# Interface edits in a nanobody designed against ribosomal protein uS15

The target was small ribosomal subunit protein uS15 from Pseudomonadota.

Target sequence: MSLSTEKKAAIVAEFGRDAKDTGSSEVQIALLTAQINHLQAHFAEHKKDHHGRRGLLRMVSRRRKLLDYLKRTDLALYQSTIARLGLRR

Starting nanobody, numbered sequentially rather than by an antibody scheme: QVQLVESGGGLVQPGGSLRLSCAASGFAFEFLAINWVRQPPGKGLEWVSAINMNGSDTYYADSVEGRFTIIRDNDKKMVYLQMTSLKTEDTAVYYCARVKPVRGSPEGPIIDPEGQGTQVTVSS

Predicted complex (target, then binder):
Amino acid sequence: MSLSTEKKAAIVAEFGRDAKDTGSSEVQIALLTAQINHLQAHFAEHKKDHHGRRGLLRMVSRRRKLLDYLKRTDLALYQSTIARLGLRR
Amino acid sequence: QVQLVESGGGLVQPGGSLRLSCAASGFAFEFLAINWVRQPPGKGLEWVSAINMNGSDTYYADSVEGRFTIIRDNDKKMVYLQMTSLKTEDTAVYYCARVKPVRGSPEGPIIDPEGQGTQVTVSS
């Protein structure tokens, strides 16, 4: 299950430089984080959904790659992004 | 418009308990970590606690760990701070806040209060 268009727009408005900033790393990390959290709640209720489990692992891996990239390219924005999302190490 | 409204403060004796509330509106509350910070008399802001977007991870300053509990209810757009075993050192104005986006700033993440806060006074 994916995020609604309305929820995606809210995340873009909150994390992007403007309402049209859909491609930046911090926006993509925020979208992935919301989707990951949604899927984790789904698995707590529907343990037999193995299809969704594979998707979750791919999203976690992609978020890690984006976080690593952001940390290398803009440390301050990386720290702000993990703090805003509650992704403390 | 963005609003964070704190409530539930008051005067309590040392060892007492109090529950603070934070009502949020006008922003993407369910997708952000929420923080409690406090400002003791004559001092700057001090970080107290944080909770991630779904409440699965909670964080506390060493000075309050074991005594304070942060909770959120995303359906009601509320965050709470349950305080127990209060000490005179906990006297402060308490604020809930989100972390502001930081682009190109050398100072790192910034937590600025956006509401008026709620006064907690712990005194005999």

All structures and effects on binding described here were computed predictions, not measurements.

(1) The first mutant was N35G+V99T. Binder N35 had only grazed target R88, whereas V99 had rested against target A83 and R84, hydrogen bonding to R84 through its backbone. The pair was predicted to be severely damaging, and no reliable complex emerged. Glycine may have loosened the nanobody's fold, or polar threonine may have suited the packed site poorly.

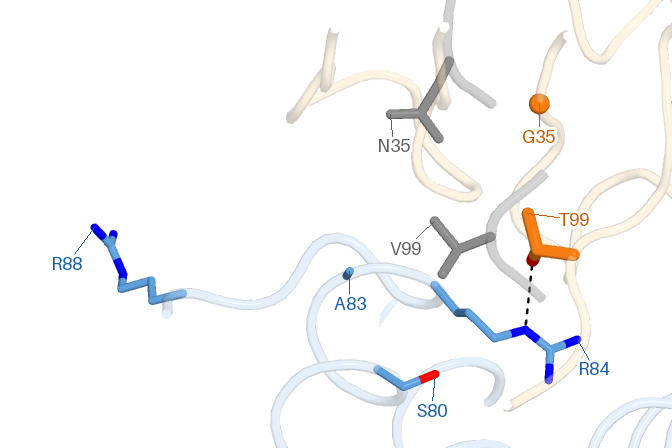
Edits V99T and N35G near target S80, A83, R84 and R88, with old side chains gray, new ones orange and target residues blue. These views use one predicted model apiece and draw its polar contacts as dashes; some don't hold up in repeat predictions, and the text doesn't count them.

(2) V99Y+R103Y replaced the same valine and an arginine that had formed salt bridges with target D21 and E26 while lying against the like-charged R17. The mutant ranked level with the parent sequence and was not retained. Y99 preserved the valine's contacts, and Y103 met target R17 and L77 and hydrogen bonded to the F15 backbone. These gains, with relief of repulsion, may have offset the lost salt bridges.

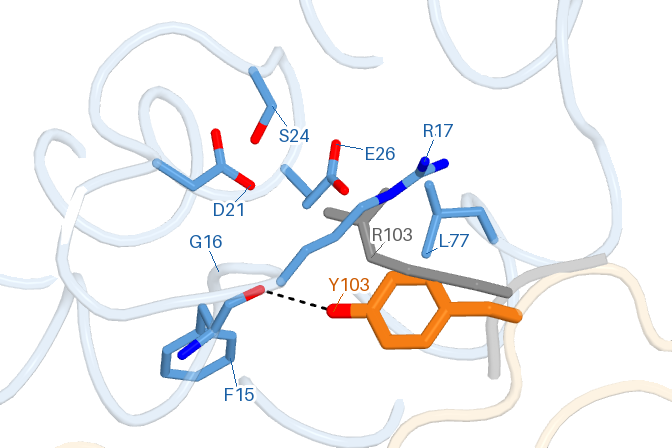
R103Y among target F15, R17, D21, E26 and L77.

(3) Y59D+P109A altered a tyrosine that had leaned on target R88 and a proline that had touched target Q79 and S80. The edits were predicted to be tolerated, but were not carried forward. D59 made no lasting contact, A109 kept only S80, and binder V99 lost its backbone hydrogen bond. None of the lost interactions therefore appeared indispensable.

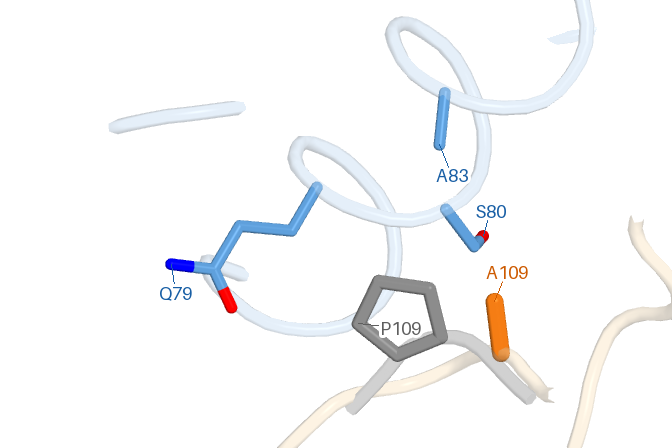
P109A beside target Q79, S80 and A83.

(4) In V102Y+E107R, the valine had contacted target S80 through packing and a backbone hydrogen bond, while the glutamate had no steady partner. This mutant ranked better and became the parent sequence. Y102 gave up the hydrogen bond but covered target A76, L77 and S80; R107 stayed free, and binder R103 lost its salt bridge to target E26. The ring's broader coverage of a partly nonpolar helical surface was a plausible cause, although the charge reversal could also have contributed.

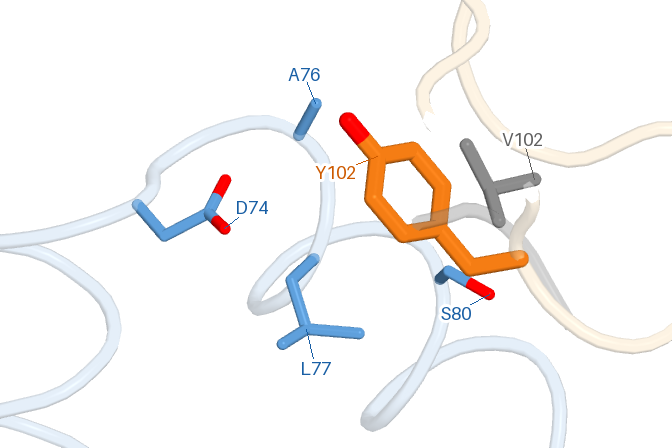
V102Y with target D74, A76, L77 and S80.

(5) F31Y+P101V changed a phenylalanine lodged among target K7, I11 and A34 and a proline lying against target R84. The mutant ranked worse. Y31 kept the same neighbours and V101 added target S80, but binder V99 lost its backbone hydrogen bond and Y102 left target A76. Although binder R103 regained its bridge to target E26, a looser loop or a hydroxyl in nonpolar surroundings may have cost more.

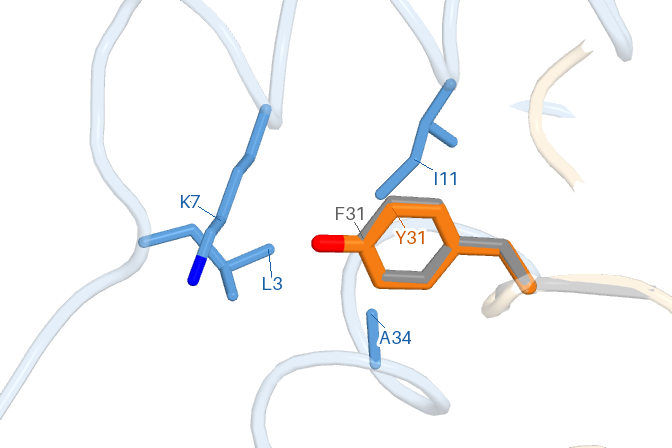
F31Y among target L3, K7, I11 and A34.

(6) A33W+Y102W introduced tryptophan where alanine had made a backbone-to-backbone hydrogen bond with target R84 and where tyrosine had covered target A76, L77 and S80. The combination was predicted to be highly damaging, and the nanobody could not be placed with confidence. The close backbone approach at binder position 33 probably left no room for tryptophan in this orientation, though Y102W could not be excluded as a cause.

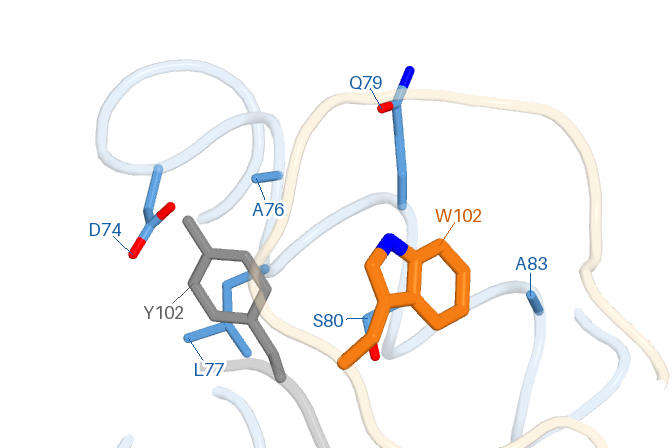
Y102W near target A76, L77, Q79 and S80.

(7) N52W+N54Q enlarged two asparagines that had touched target G86 and N37, respectively. The result ranked worse than the parent sequence. W52 spread across target G86, L87 and R88, and Q54 stayed on N37, but binder Y59 lost a hydrogen bond to the target G86 backbone. The indole may have won its extra contact by crowding a neighbouring polar interaction.

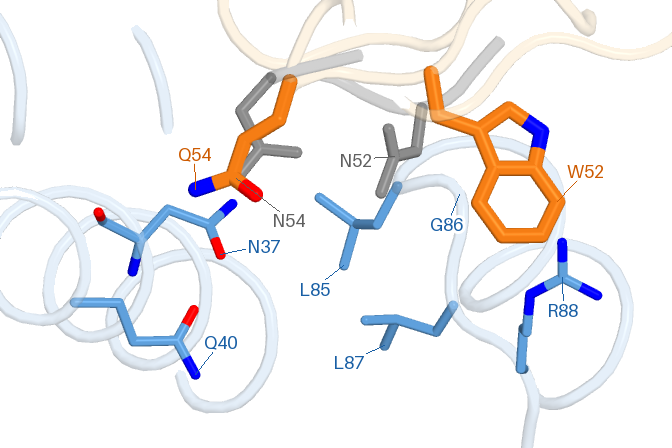
N52W and N54Q with target N37, G86, L87 and R88.

(8) L32D+P101D placed aspartate at two sites adjoining target R84, the leucine having also touched target E14 and F15. The mutant ranked far worse and gave no dependable binding geometry. Both edits removed nonpolar surface, and a carboxylate at binder position 32 would probably have had to shed water while facing the negative charge of target E14.

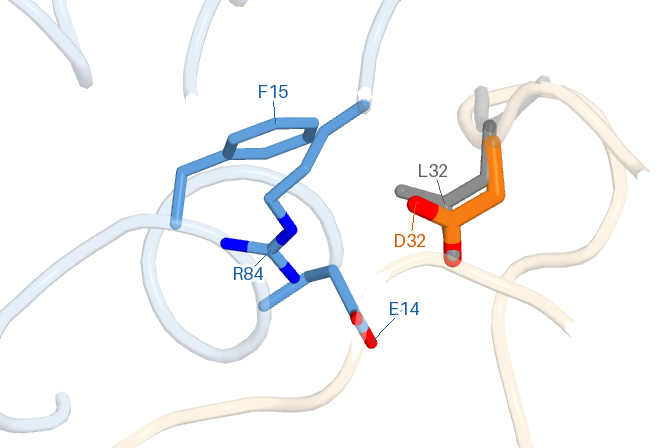
L32D superimposed on the parent's pose, beside target E14, F15 and R84.

(9) D57S+D112Y replaced two aspartates, neither of which had made persistent contact with the target. The edits were predicted to be tolerated, and the parent sequence stood. S57 merely brushed target G86 and Y112 found no partner, consistent with both positions lying outside the main interface.

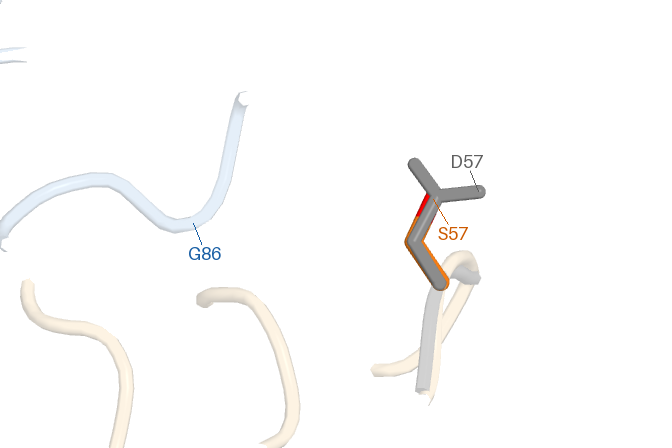
D57S next to target G86.

(10) F31Y+Y102P edited the ring that had contacted target K7, I11 and A34 and the one that had spanned target A76, L77 and S80. It was predicted to be damaging. Y31 again retained its neighbours, whereas P102 no longer reached A76. Reduced coverage of the helix was a reasonable explanation, but F31Y, shared with mutant 5, also remained suspect.

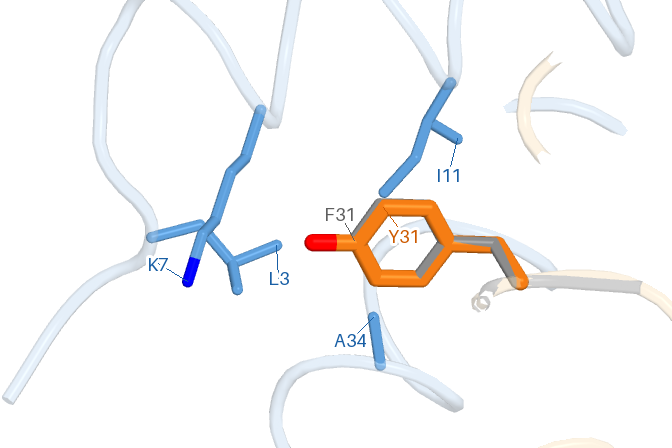
F31Y with target L3, K7, I11 and A34.

(11) In L32R+P101F, the leucine had sat among target E14, F15 and R84, and the proline against R84. The mutant ranked worse. R32 kept those neighbours and formed a salt bridge with E14, but brought positive charge close to R84. F101 lay instead on target A76, L77 and S80, and binder V99 lost its backbone hydrogen bond. Flanked by opposite charges, binder position 32 seemed ill suited to either sign, although both charged variants had also lacked P101.

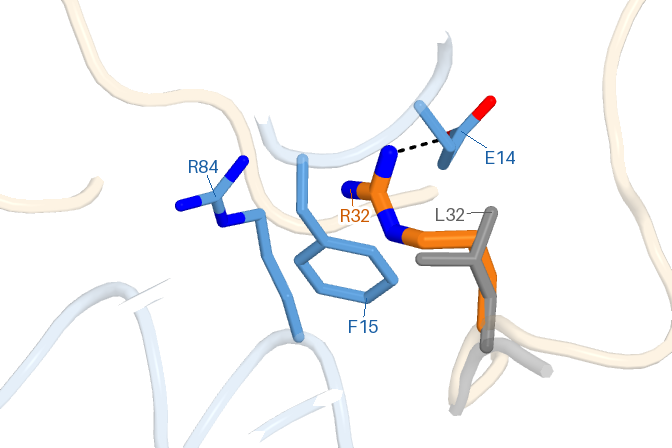
L32R among target E14, F15 and R84.

(12) F31E+A33W replaced the phenylalanine on target K7, I11 and A34 and the alanine whose backbone had paired with that of target R84. The mutant ranked about the same and was not adopted, but its modelled binding mode was different. W33 lay on target L75, Y78, Q79 and I82, while E31 scarcely reached target R88. Tryptophan had apparently found another largely hydrophobic patch, so the result did not show that the original interface could accept either edit.

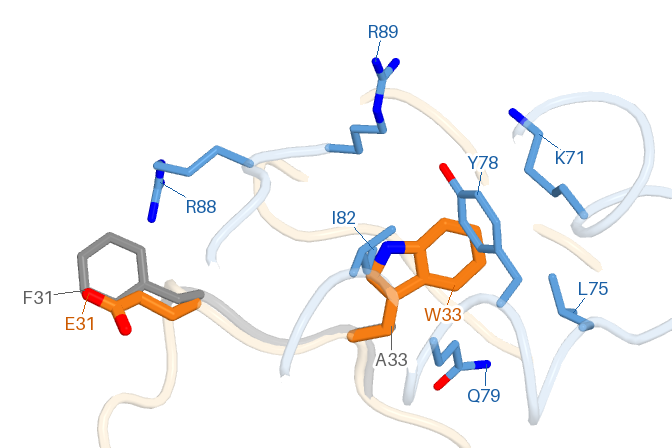
A33W and F31E near target L75, Y78, Q79, I82 and R88, with the parent superimposed on the mutant's pose.

(13) R107E+D112P changed two residues without stable target contacts. The pair was predicted to be severely damaging, and no well-defined complex was obtained. Direct contacts did not explain this. Because E107 had been compatible with the starting complex and position 112 had accepted tyrosine, distortion of the binder's long loop by proline was the likelier main cause.

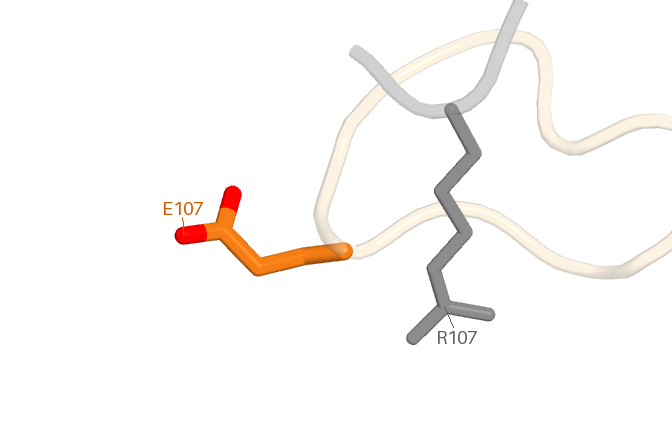
R107E superimposed on the parent's pose, with no target residue near enough to be drawn.

(14) N52S+M53P altered an asparagine on target G86 and a methionine that had reached target T33 and N37. The edits were predicted to be advantageous, and both entered the parent sequence. S52 only skimmed G86, and P53 settled against target L85. Proline may have stiffened this loop in a suitable shape while serine eased crowding, but their contributions were not separated.

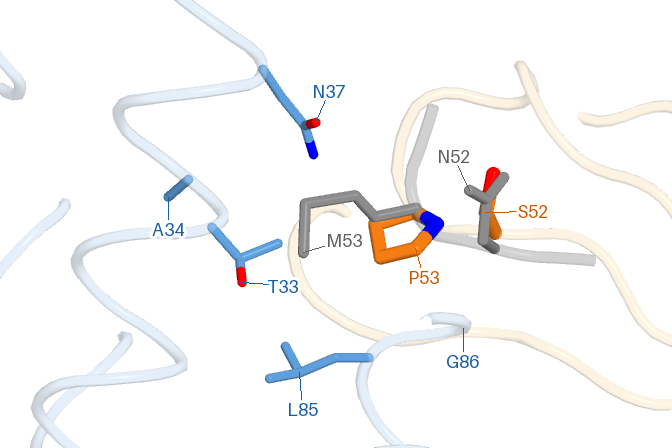
M53P and N52S with target T33, N37, L85 and G86.

(15) L32V+S52Y shortened the leucine contacting target E14, F15 and R84 and enlarged the serine beside target G86. The mutant ranked far worse. V32 lost R84, and Y52 pressed on target G86 and R88. Despite some new contacts elsewhere, binder N54 left target N37 and binder Y59 lost its hydrogen bond to G86. The parallel with mutant 7 suggested that a ring at position 52 displaced its neighbours, perhaps compounded here by valine's shorter reach.

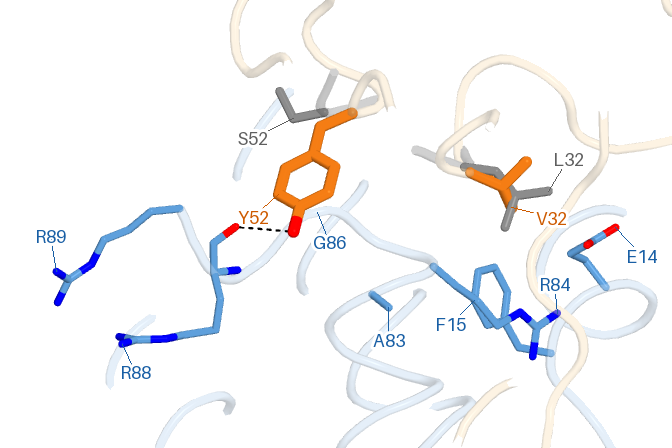
L32V and S52Y near target E14, F15, R84, G86 and R88.

(16) P106D+I110R put charges at two loop positions that had lacked steady contact with the target. This mutant ranked better and replaced the parent sequence. D106 made only glancing contact with target A76, and R110 had no consistent partner, so the contacts offered little explanation. An indirect effect on loop conformation was possible.

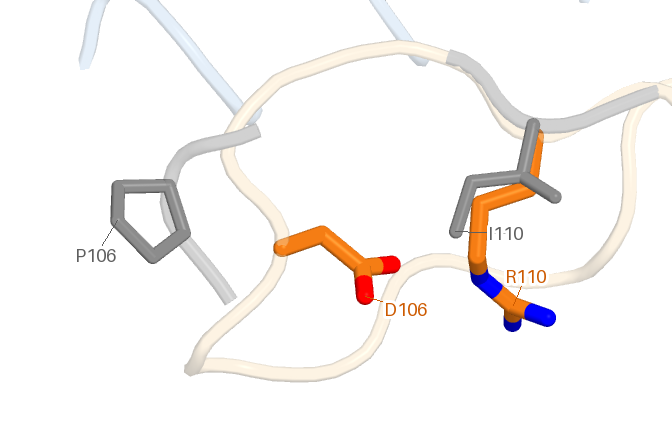
P106D and I110R, with the parent superimposed on the mutant's pose and no target residue within drawing range.

(17) L32Q+A33W replaced the leucine among target E14, F15 and R84 and the adjacent alanine bonded to the R84 backbone. It was predicted to be strongly damaging. The nanobody shifted, placing W33 on target K71, L75, Y78, Q79 and I82 and leaving Q32 without a lasting contact. As in mutant 12, tryptophan seemed to drive relocation; the poorer outcome here may have reflected the accompanying edit or the different parent sequence.

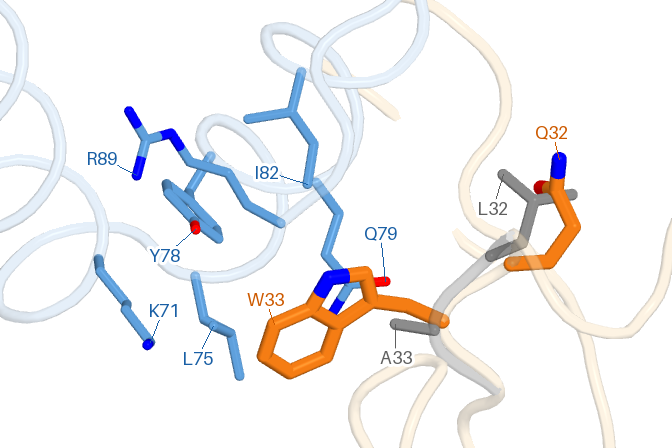
A33W and L32Q near target K71, L75, Y78, Q79 and I82, with the parent superimposed on the mutant's pose.

(18) A28H+A33H substituted histidine for an alanine touching target E14 and for the alanine paired with the target R84 backbone. The mutant ranked far worse, with no trustworthy placement on the target. Every mutant enlarging binder position 33 had lost the original binding mode, which pointed to steric exclusion there, although A28H may have added to the damage.

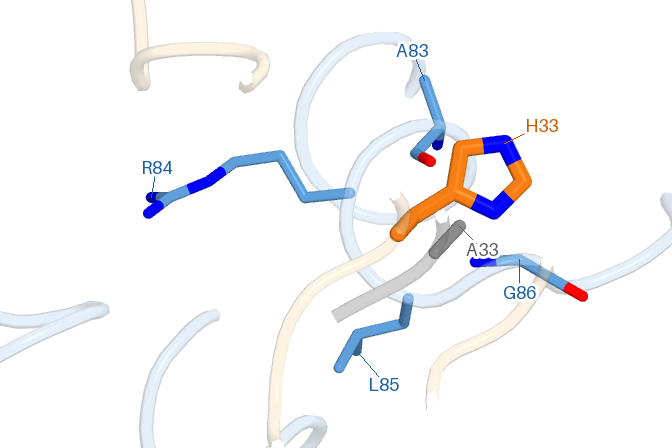
A33H beside target A83, R84, L85 and G86.

The best design overall was mutant 16, which carried N52S+M53P+V102Y+P106D+E107R+I110R. It ranked far better than the starting nanobody, and its interface was predicted with confidence.

Final sequence: QVQLVESGGGLVQPGGSLRLSCAASGFAFEFLAINWVRQPPGKGLEWVSAISPNGSDTYYADSVEGRFTIIRDNDKKMVYLQMTSLKTEDTAVYYCARVKPYRGSDRGPRIDPEGQGTQVTVSS

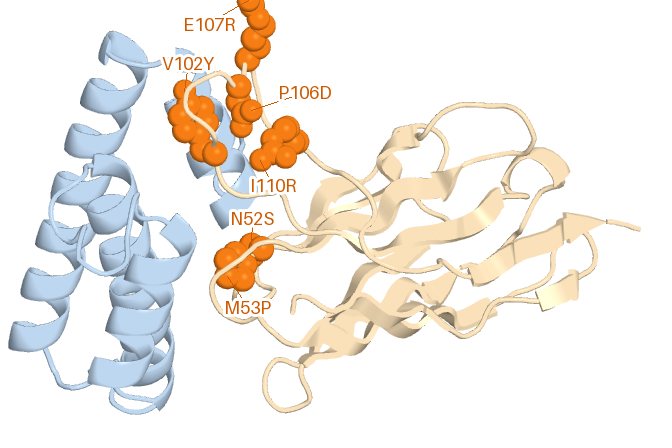
The whole final complex, with the target pale blue, the binder pale orange and side chains differing from the start shown as orange spheres.

Taken together, the predictions favored a binder organised around target R84, which was held by the backbones of binder A33 and V99 and flanked by binder L32 and P101. This arrangement appeared to need a very small residue at 33 and an uncharged, nonpolar side chain of leucine's length at 32, whereas position 99 also accepted tyrosine. Proline seemed preferable at 101, as did phenylalanine at 31 against target K7, I11 and A34. Salt bridges from binder E30 and R98 to target K7 and E14, respectively, persisted but were never tested by an edit.

Around this core, the predictions favored tyrosine at binder position 102, covering target A76, L77 and S80, and a compact S52 and P53 near target L85 and G86, leaving binder N54 and Y59 free to hydrogen bond with target N37 and G86. Binder D106, R107 and R110 accompanied improvements without a clear contact role. Since every mutant carried two edits, these assignments remained inferences. On that basis, the features to avoid were bulk at 33, large rings at 52, charged, polar or shortened side chains at 32, and probably proline at 112.